Engineer: The target is cytochrome c from an Acidobacteriota bacterium, possibly just one domain of it: MRVPSVVFMVMLLTAGPARAQEPQVFGDLAEVMRGILFPNSNILFDAQTNNPDDPVEAVEGDSTSERFANIYTGWEALENAAVALVESANLIELPRNCELNEEEAGRIGAPAPVEREDWQQYVAGLRAAGQRAYEWAQARVYDDFDVILMTGDVAEACSNCHGVYRDSYTDPPTPRCTPPAED

The starting minibinder is: MEKISKEEAKELIKDLKERYKKGDDDDVVALFFMILEDDDNGDKYFIIVEVDKNGDASIEVYLLLN

Co-folded model of the target and the binder:
């Protein structure tokens, strides 16, 4: 009577391989922009005036962040910042809320229209800019024009999406994540 | 519009970065550069941006030569 036990064990084992999970949306779009994209883009832009080959000076202070500020520096910090951009493209593919704060009452954010072709094209542009920044950092070769071109690619990716989907202060105001009017 | 060679632009970048890091101009709080291309004719523009303590930008634009 061993066949029934083997069949039961096989059925339990085969139930496990279906492990794909839907990604969870935790933060809203502004939190992803402010917490991840903004600080990491600034790390990349800093490379125009702070050559990663140069020695890093110690940061003095009593806080945890000050004591650990110089652990990951130079080319590694730039590489990590580029990874943050690429992974953030994956985060903004997901339908995040575009809520307004209380100070902007009267302007209502829309849910991120992630199904639109233009949204998907802007996300792909961000991913591509992050990938090029990553390749630039991995090369470990500093050239004044190459860093300007790299940061230009990042800035263009940001501006393309922001030109359509950032909120406006016109009258009437355009809420965040509002799709362009159709012709 | 003023024209600049790649060699002249690299030298200018080095000079501006050096002055910026030394703090020779206390009013300048940010320095960055841009290279933009006209999609239609392929002309490239070298752009210098300096931001002062009040948040006002000073912008210089050159036609970047090959």

Analyst: Every structure and binding outcome here is a computed prediction, with nothing measured in an assay.

Engineer: The first candidate is M34Q. The binder's Met34, on its first strand, only grazes the target's Ile148. What's that likely to do to binding?

Analyst: Likely nothing, so the starting design remains the incumbent. Gln34 grazes Ile148 too, and such a marginal contact seems to tolerate a polar side chain.

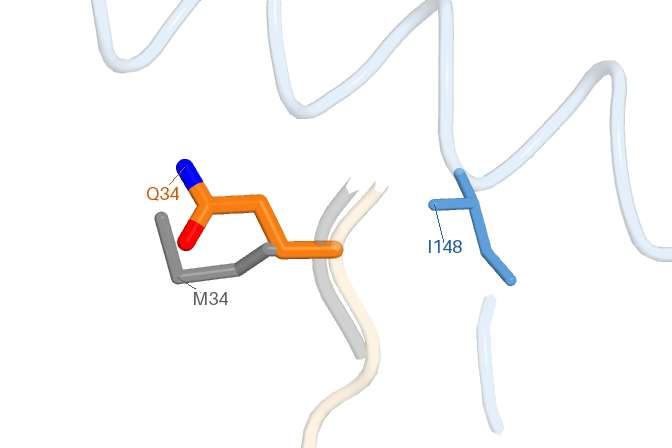
M34Q near the target's Ile148, with the old side chain gray, the new one orange and target residues blue. The close-ups each come from a single predicted structure, whose polar contacts are dashed; the text follows the consensus of the predictions, so the two can differ.

Engineer: Lys10, on the binder's first helix, forms a salt bridge with the target's Asp143 and rests against its Phe145. How does K10R affect the predicted favourability of binding?

Analyst: It goes up, and this becomes the incumbent. Arg10 keeps the same partners. Its flat, positively charged guanidinium group may suit both a carboxylate and an aromatic neighbour better than lysine's amine does.

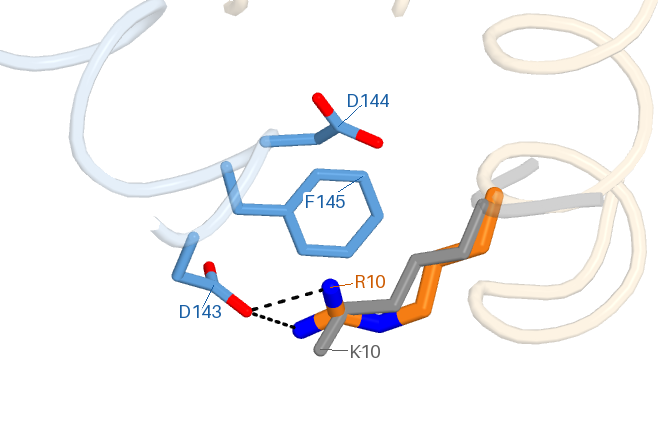
K10R with the target's Asp143, Asp144 and Phe145.

Engineer: Next is R10I+F33M. Arg10 has those contacts, while Phe33, on the first strand, hydrogen-bonds through its backbone to the target's Gln48 and lies against its Ile148. How does modelled binding shift, if at all?

Analyst: It shifts far downward. Ile10 still meets Phe145 but cannot form the salt bridge. Met33 keeps its predecessor's partners and adds a backbone hydrogen bond to the target's Thr151, while contacts elsewhere rearrange. Losing the charge, the ring or both could be responsible.

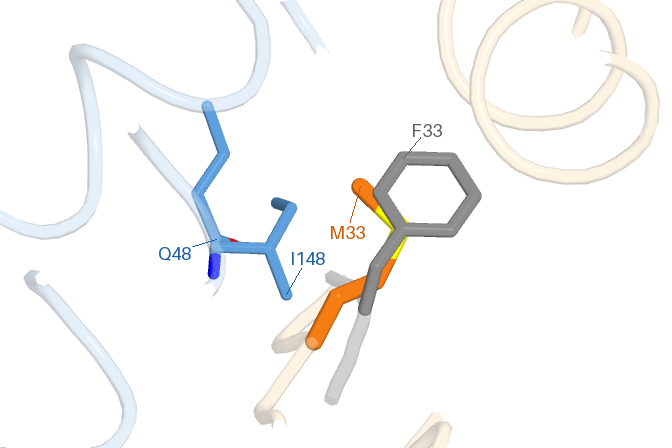
F33M with the target's Gln48 and Ile148.

Engineer: Asp15, on the first helix, has no lasting contact with the target. Is predicted binding diminished in the D15E variant?

Analyst: No, it is about the same, and the incumbent stays. Glu15 also makes no lasting contact, so the longer acid presumably has nothing to gain.

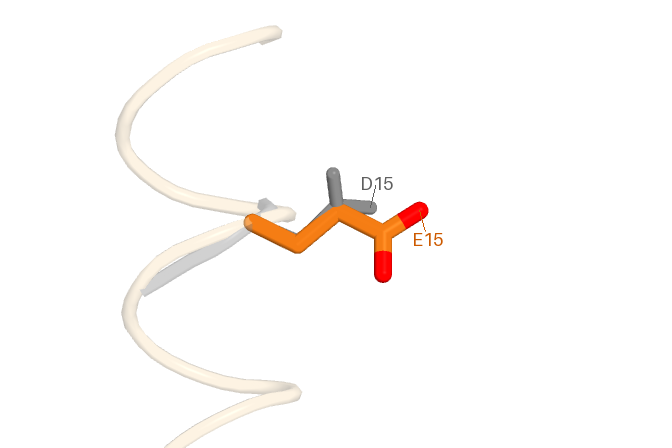
D15E, with no target residue close enough to draw.

Engineer: The binder's Leu31 sits against the target's Thr49, and its Phe46, on the second strand, just brushes the target's Ile148. What's L31A+F46N likely to do to binding?

Analyst: Likely diminish it greatly. The binder can no longer be placed reliably on the target. Both changes remove hydrophobic bulk, which might undermine the interface or the binder's own fold, but I can't separate their effects.

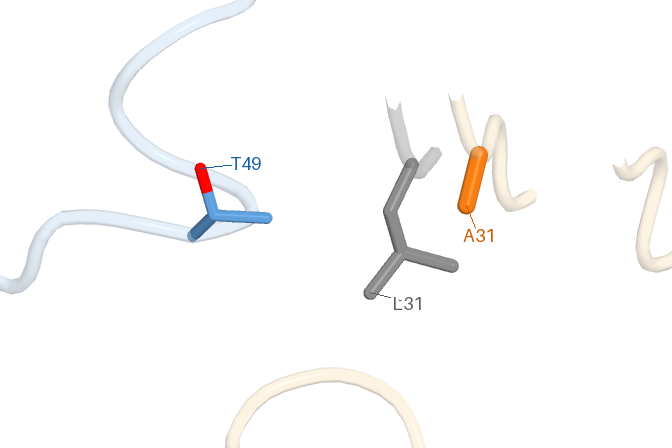
L31A with the target's Thr49.

Engineer: Back to Phe33, which meets the target's Gln48 and Ile148. How is the computed favourability of binding affected by F33H?

Analyst: It falls sharply, leaving no trustworthy bound arrangement. Histidine is aromatic but smaller and more polar, probably a poor match for the greasy side chain of Ile148.

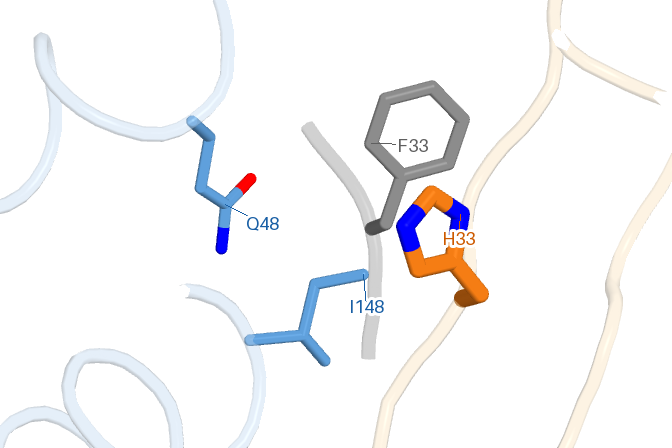
F33H with the target's Gln48 and Ile148.

Engineer: The binder's Ile13, on the first helix, nestles against the target's Asp144 and Phe145, and its Phe32 skims the target's Gln48. Can you tell me how predicted binding shifts with I13V+F32A?

Analyst: It shifts steeply downward, and the docking becomes uncertain. Both side chains shrink, which could leave gaps at the interface or within the binder. Neither change can be blamed individually.

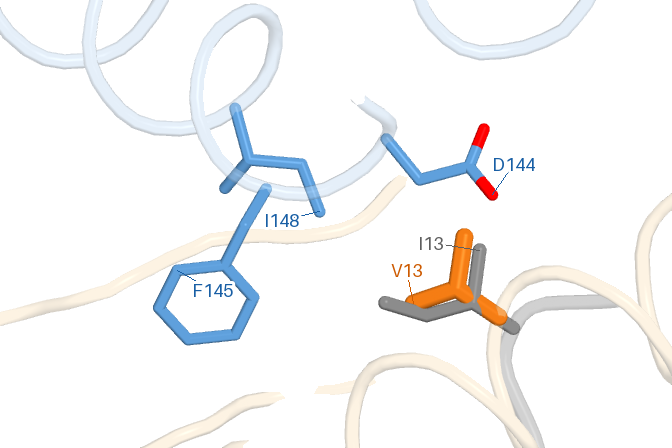
I13V with the target's Asp144, Phe145 and Ile148.

Engineer: Now R10I+I35F. Arg10 pairs with the target's Asp143 and touches its Phe145. The binder's Ile35, on the first strand, fits against the target's Phe145, Ile148 and Leu149. Is modelled binding diminished?

Analyst: Yes, severely, with no dependable placement. Isoleucine again rules out the salt bridge, and phenylalanine may crowd that hydrophobic patch. Since R10I comes along, this doesn't establish that Phe35 is harmful.

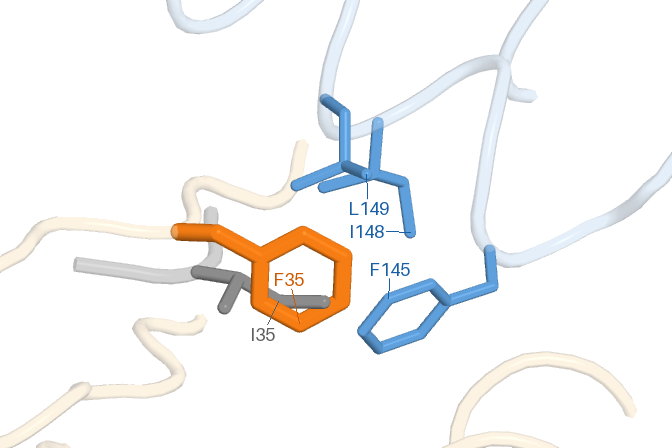
I35F with the target's Phe145, Ile148 and Leu149.

Engineer: On the first helix, Lys14 is just within reach of the target's Asp144, and Lys21 hydrogen-bonds to its Asn50. What's K14R+K21L likely to do to binding?

Analyst: Likely nothing much, so the incumbent stands. Arg14 makes no persistent contact, and Leu21 gives up the hydrogen bond and only brushes the target's Thr49. That bond appears dispensable, perhaps because water competes for it.

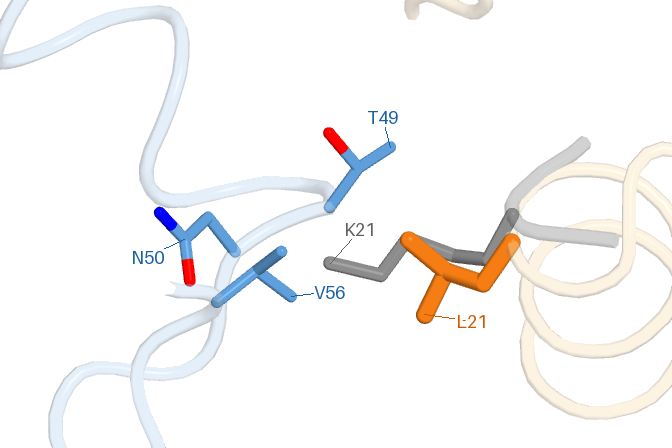
K21L with the target's Thr49, Asn50 and Val56.

Engineer: What about F33I, where Phe33 has its backbone bond to the target's Gln48 and its ring against Ile148? How is the predicted favourability of binding affected?

Analyst: It drops a long way, although Ile33 keeps both contacts. The binder's Ile13 and Phe32 even gain packing, while its Lys17 loses a hydrogen bond to the Gln48 backbone. The contacts don't explain so large a drop. Perhaps a branched side chain cannot fill the space as the flat ring does.

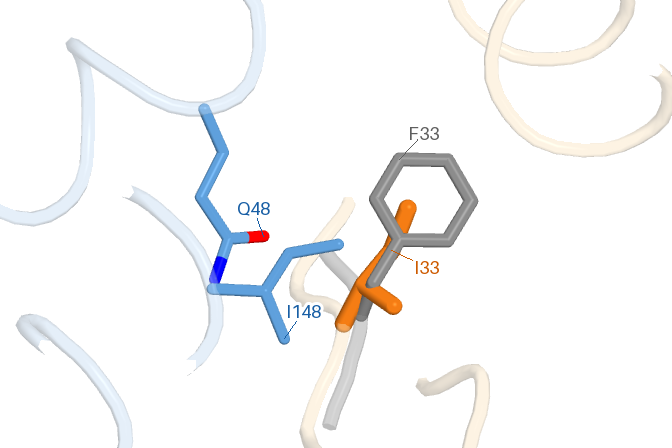
F33I with the target's Gln48 and Ile148.

Engineer: R10E changes the arginine that bridges to the target's Asp143 and leans on its Phe145. How does computed binding shift, if at all?

Analyst: It shifts downward. Glu10 still touches Phe145, and the binder's Ile13 picks up the target's Ile148, but the salt bridge is gone. An acid beside the target's Asp143 and Asp144 is probably repelled, consistent with this position favouring positive charge.

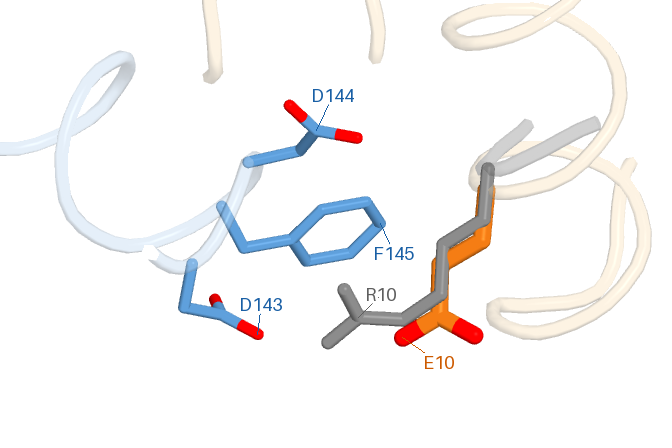
R10E with the target's Asp143, Asp144 and Phe145.

Engineer: With Phe33 contacting the target's Gln48 and Ile148, is predicted binding diminished in the F33A variant?

Analyst: Yes, drastically, and no convincing complex emerges. Alanine could still offer the backbone hydrogen bond, so the missing side chain is the likely cause.

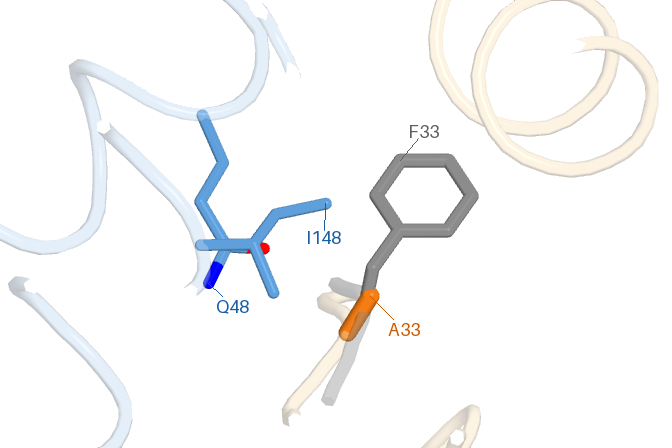
F33A with the target's Gln48 and Ile148.

Engineer: Tyr20, on the binder's first helix, lies against the target's Thr49. What's Y20Q likely to do to binding?

Analyst: Likely diminish it. Gln20 hardly reaches Thr49. The binder's Lys17 also loses hydrogen bonds to the target's Tyr142 and Gln48 backbone, and its Lys21 lets go of Asn50. A broad ring may seat this end of the helix better than a flexible amide.

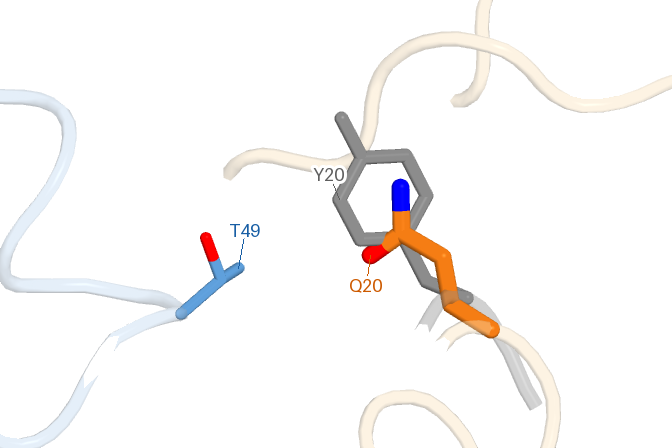
Y20Q with the target's Thr49.

Engineer: Ile13 rests on the target's Asp144 and Phe145. How does I13L affect the modelled favourability of binding?

Analyst: It is essentially unaffected, and the incumbent is kept. Leu13 holds both contacts and adds the target's Ile148, while the binder's Lys17 loses its hydrogen bonds to Tyr142 and the Gln48 backbone. The gain and losses may cancel, or those bonds may matter little.

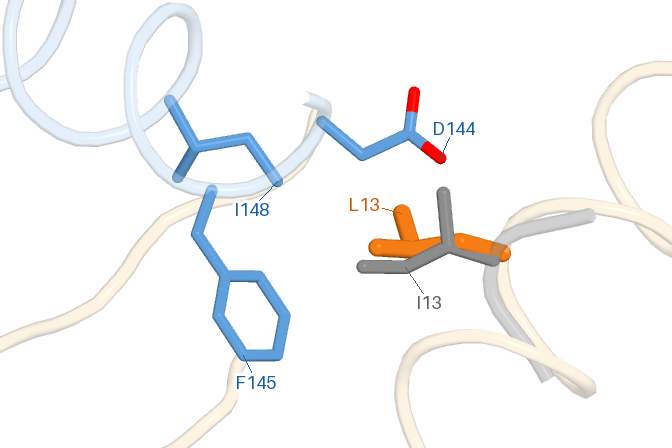
I13L with the target's Asp144, Phe145 and Ile148.

Engineer: Ala9, on the first helix, touches the target's Phe145, and Phe33 meets its Gln48 and Ile148. How does predicted binding shift with A9L+F33L?

Analyst: It shifts far downward, with the binder's position unresolved. Leu9 might crowd Phe145, but the other replacements of Phe33 suggest that losing that ring could be enough.

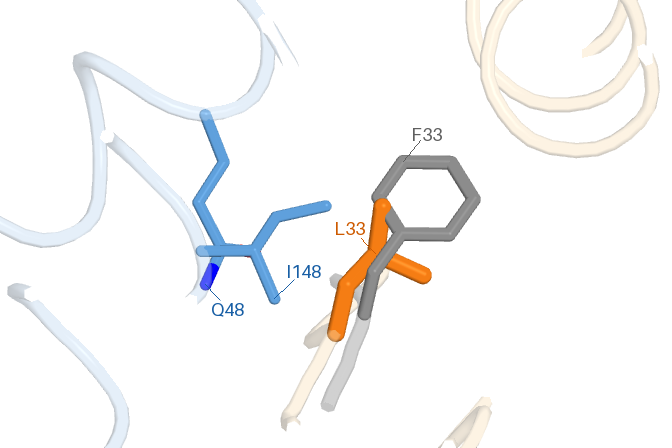
F33L with the target's Gln48 and Ile148.

Engineer: Consider Y20F+A30L. Tyr20 lies against the target's Thr49, and Ala30, on the first strand, has no regular target contact. Is modelled binding diminished?

Analyst: No, it is enhanced, and this becomes the incumbent. Phe20 stays on Thr49, so the hydroxyl seems unnecessary, and Leu30 makes no lasting contact. The binder's Ile13 gains the target's Ile148, and its Phe32 settles against the target's Phe45 and Gln48. Either change might improve the seating, though similar gains with F33I show that added contacts alone don't explain the result.

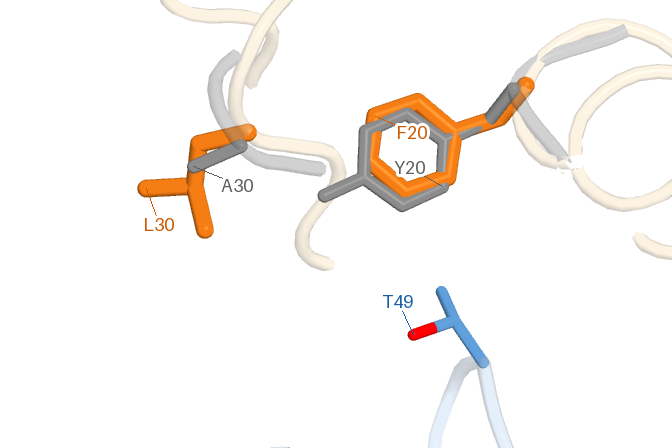
Y20F+A30L with the target's Thr49.

Engineer: Which design comes out best overall?

Analyst: The one carrying K10R+Y20F+A30L. It is predicted to bind far better than the start, with a confidently modelled interface. Its sequence is: MEKISKEEARELIKDLKERFKKGDDDDVVLLFFMILEDDDNGDKYFIIVEVDKNGDASIEVYLLLN

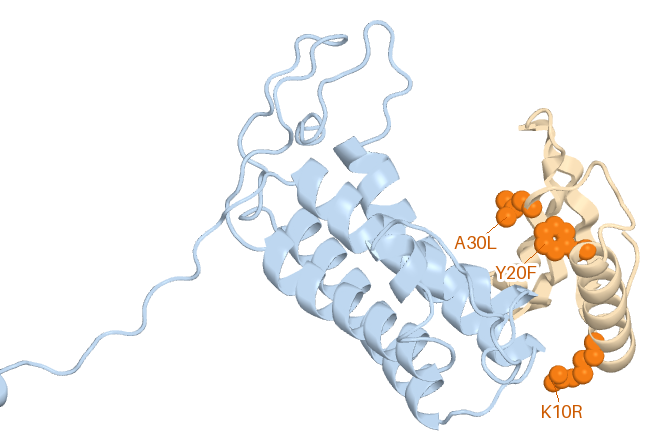
The final complex, with the target pale blue, the binder pale orange and side chains that differ from the start as orange spheres.

Engineer: So what does this target want from a binder?

Analyst: The predictions favour hydrophobic cover for the target's helical Phe145, Ile148 and Leu149. The binder's Lys6, Ala9, Arg10, Ile13 and Ile35 surround Phe145, with Ile35 reaching the other two. Position 13 accepts isoleucine or leucine. Position 33 is the most clearly demanding: phenylalanine packs against Ile148 while its backbone bonds to the target's Gln48, and every candidate replacing it fares far worse.

They also favour positive charge facing the target's acids, with arginine preferred at binder position 10 for Asp143, and Lys17, never varied, pairing with Asp144. The target's Thr49 suits an aromatic ring at binder position 20, with Leu31 alongside, while the binder's Phe32 covers the target's Phe45, Gln48 and Thr151.

On these predictions, avoid an acid at binder position 10, glutamine at 20 and losing Phe33. Be wary of shrinking Ile13, Leu31, Phe32 or Phe46, or enlarging Ala9 or Ile35, though that evidence comes only from paired changes. Binder positions 14, 15, 21 and 34 appear tolerant of the changes tried.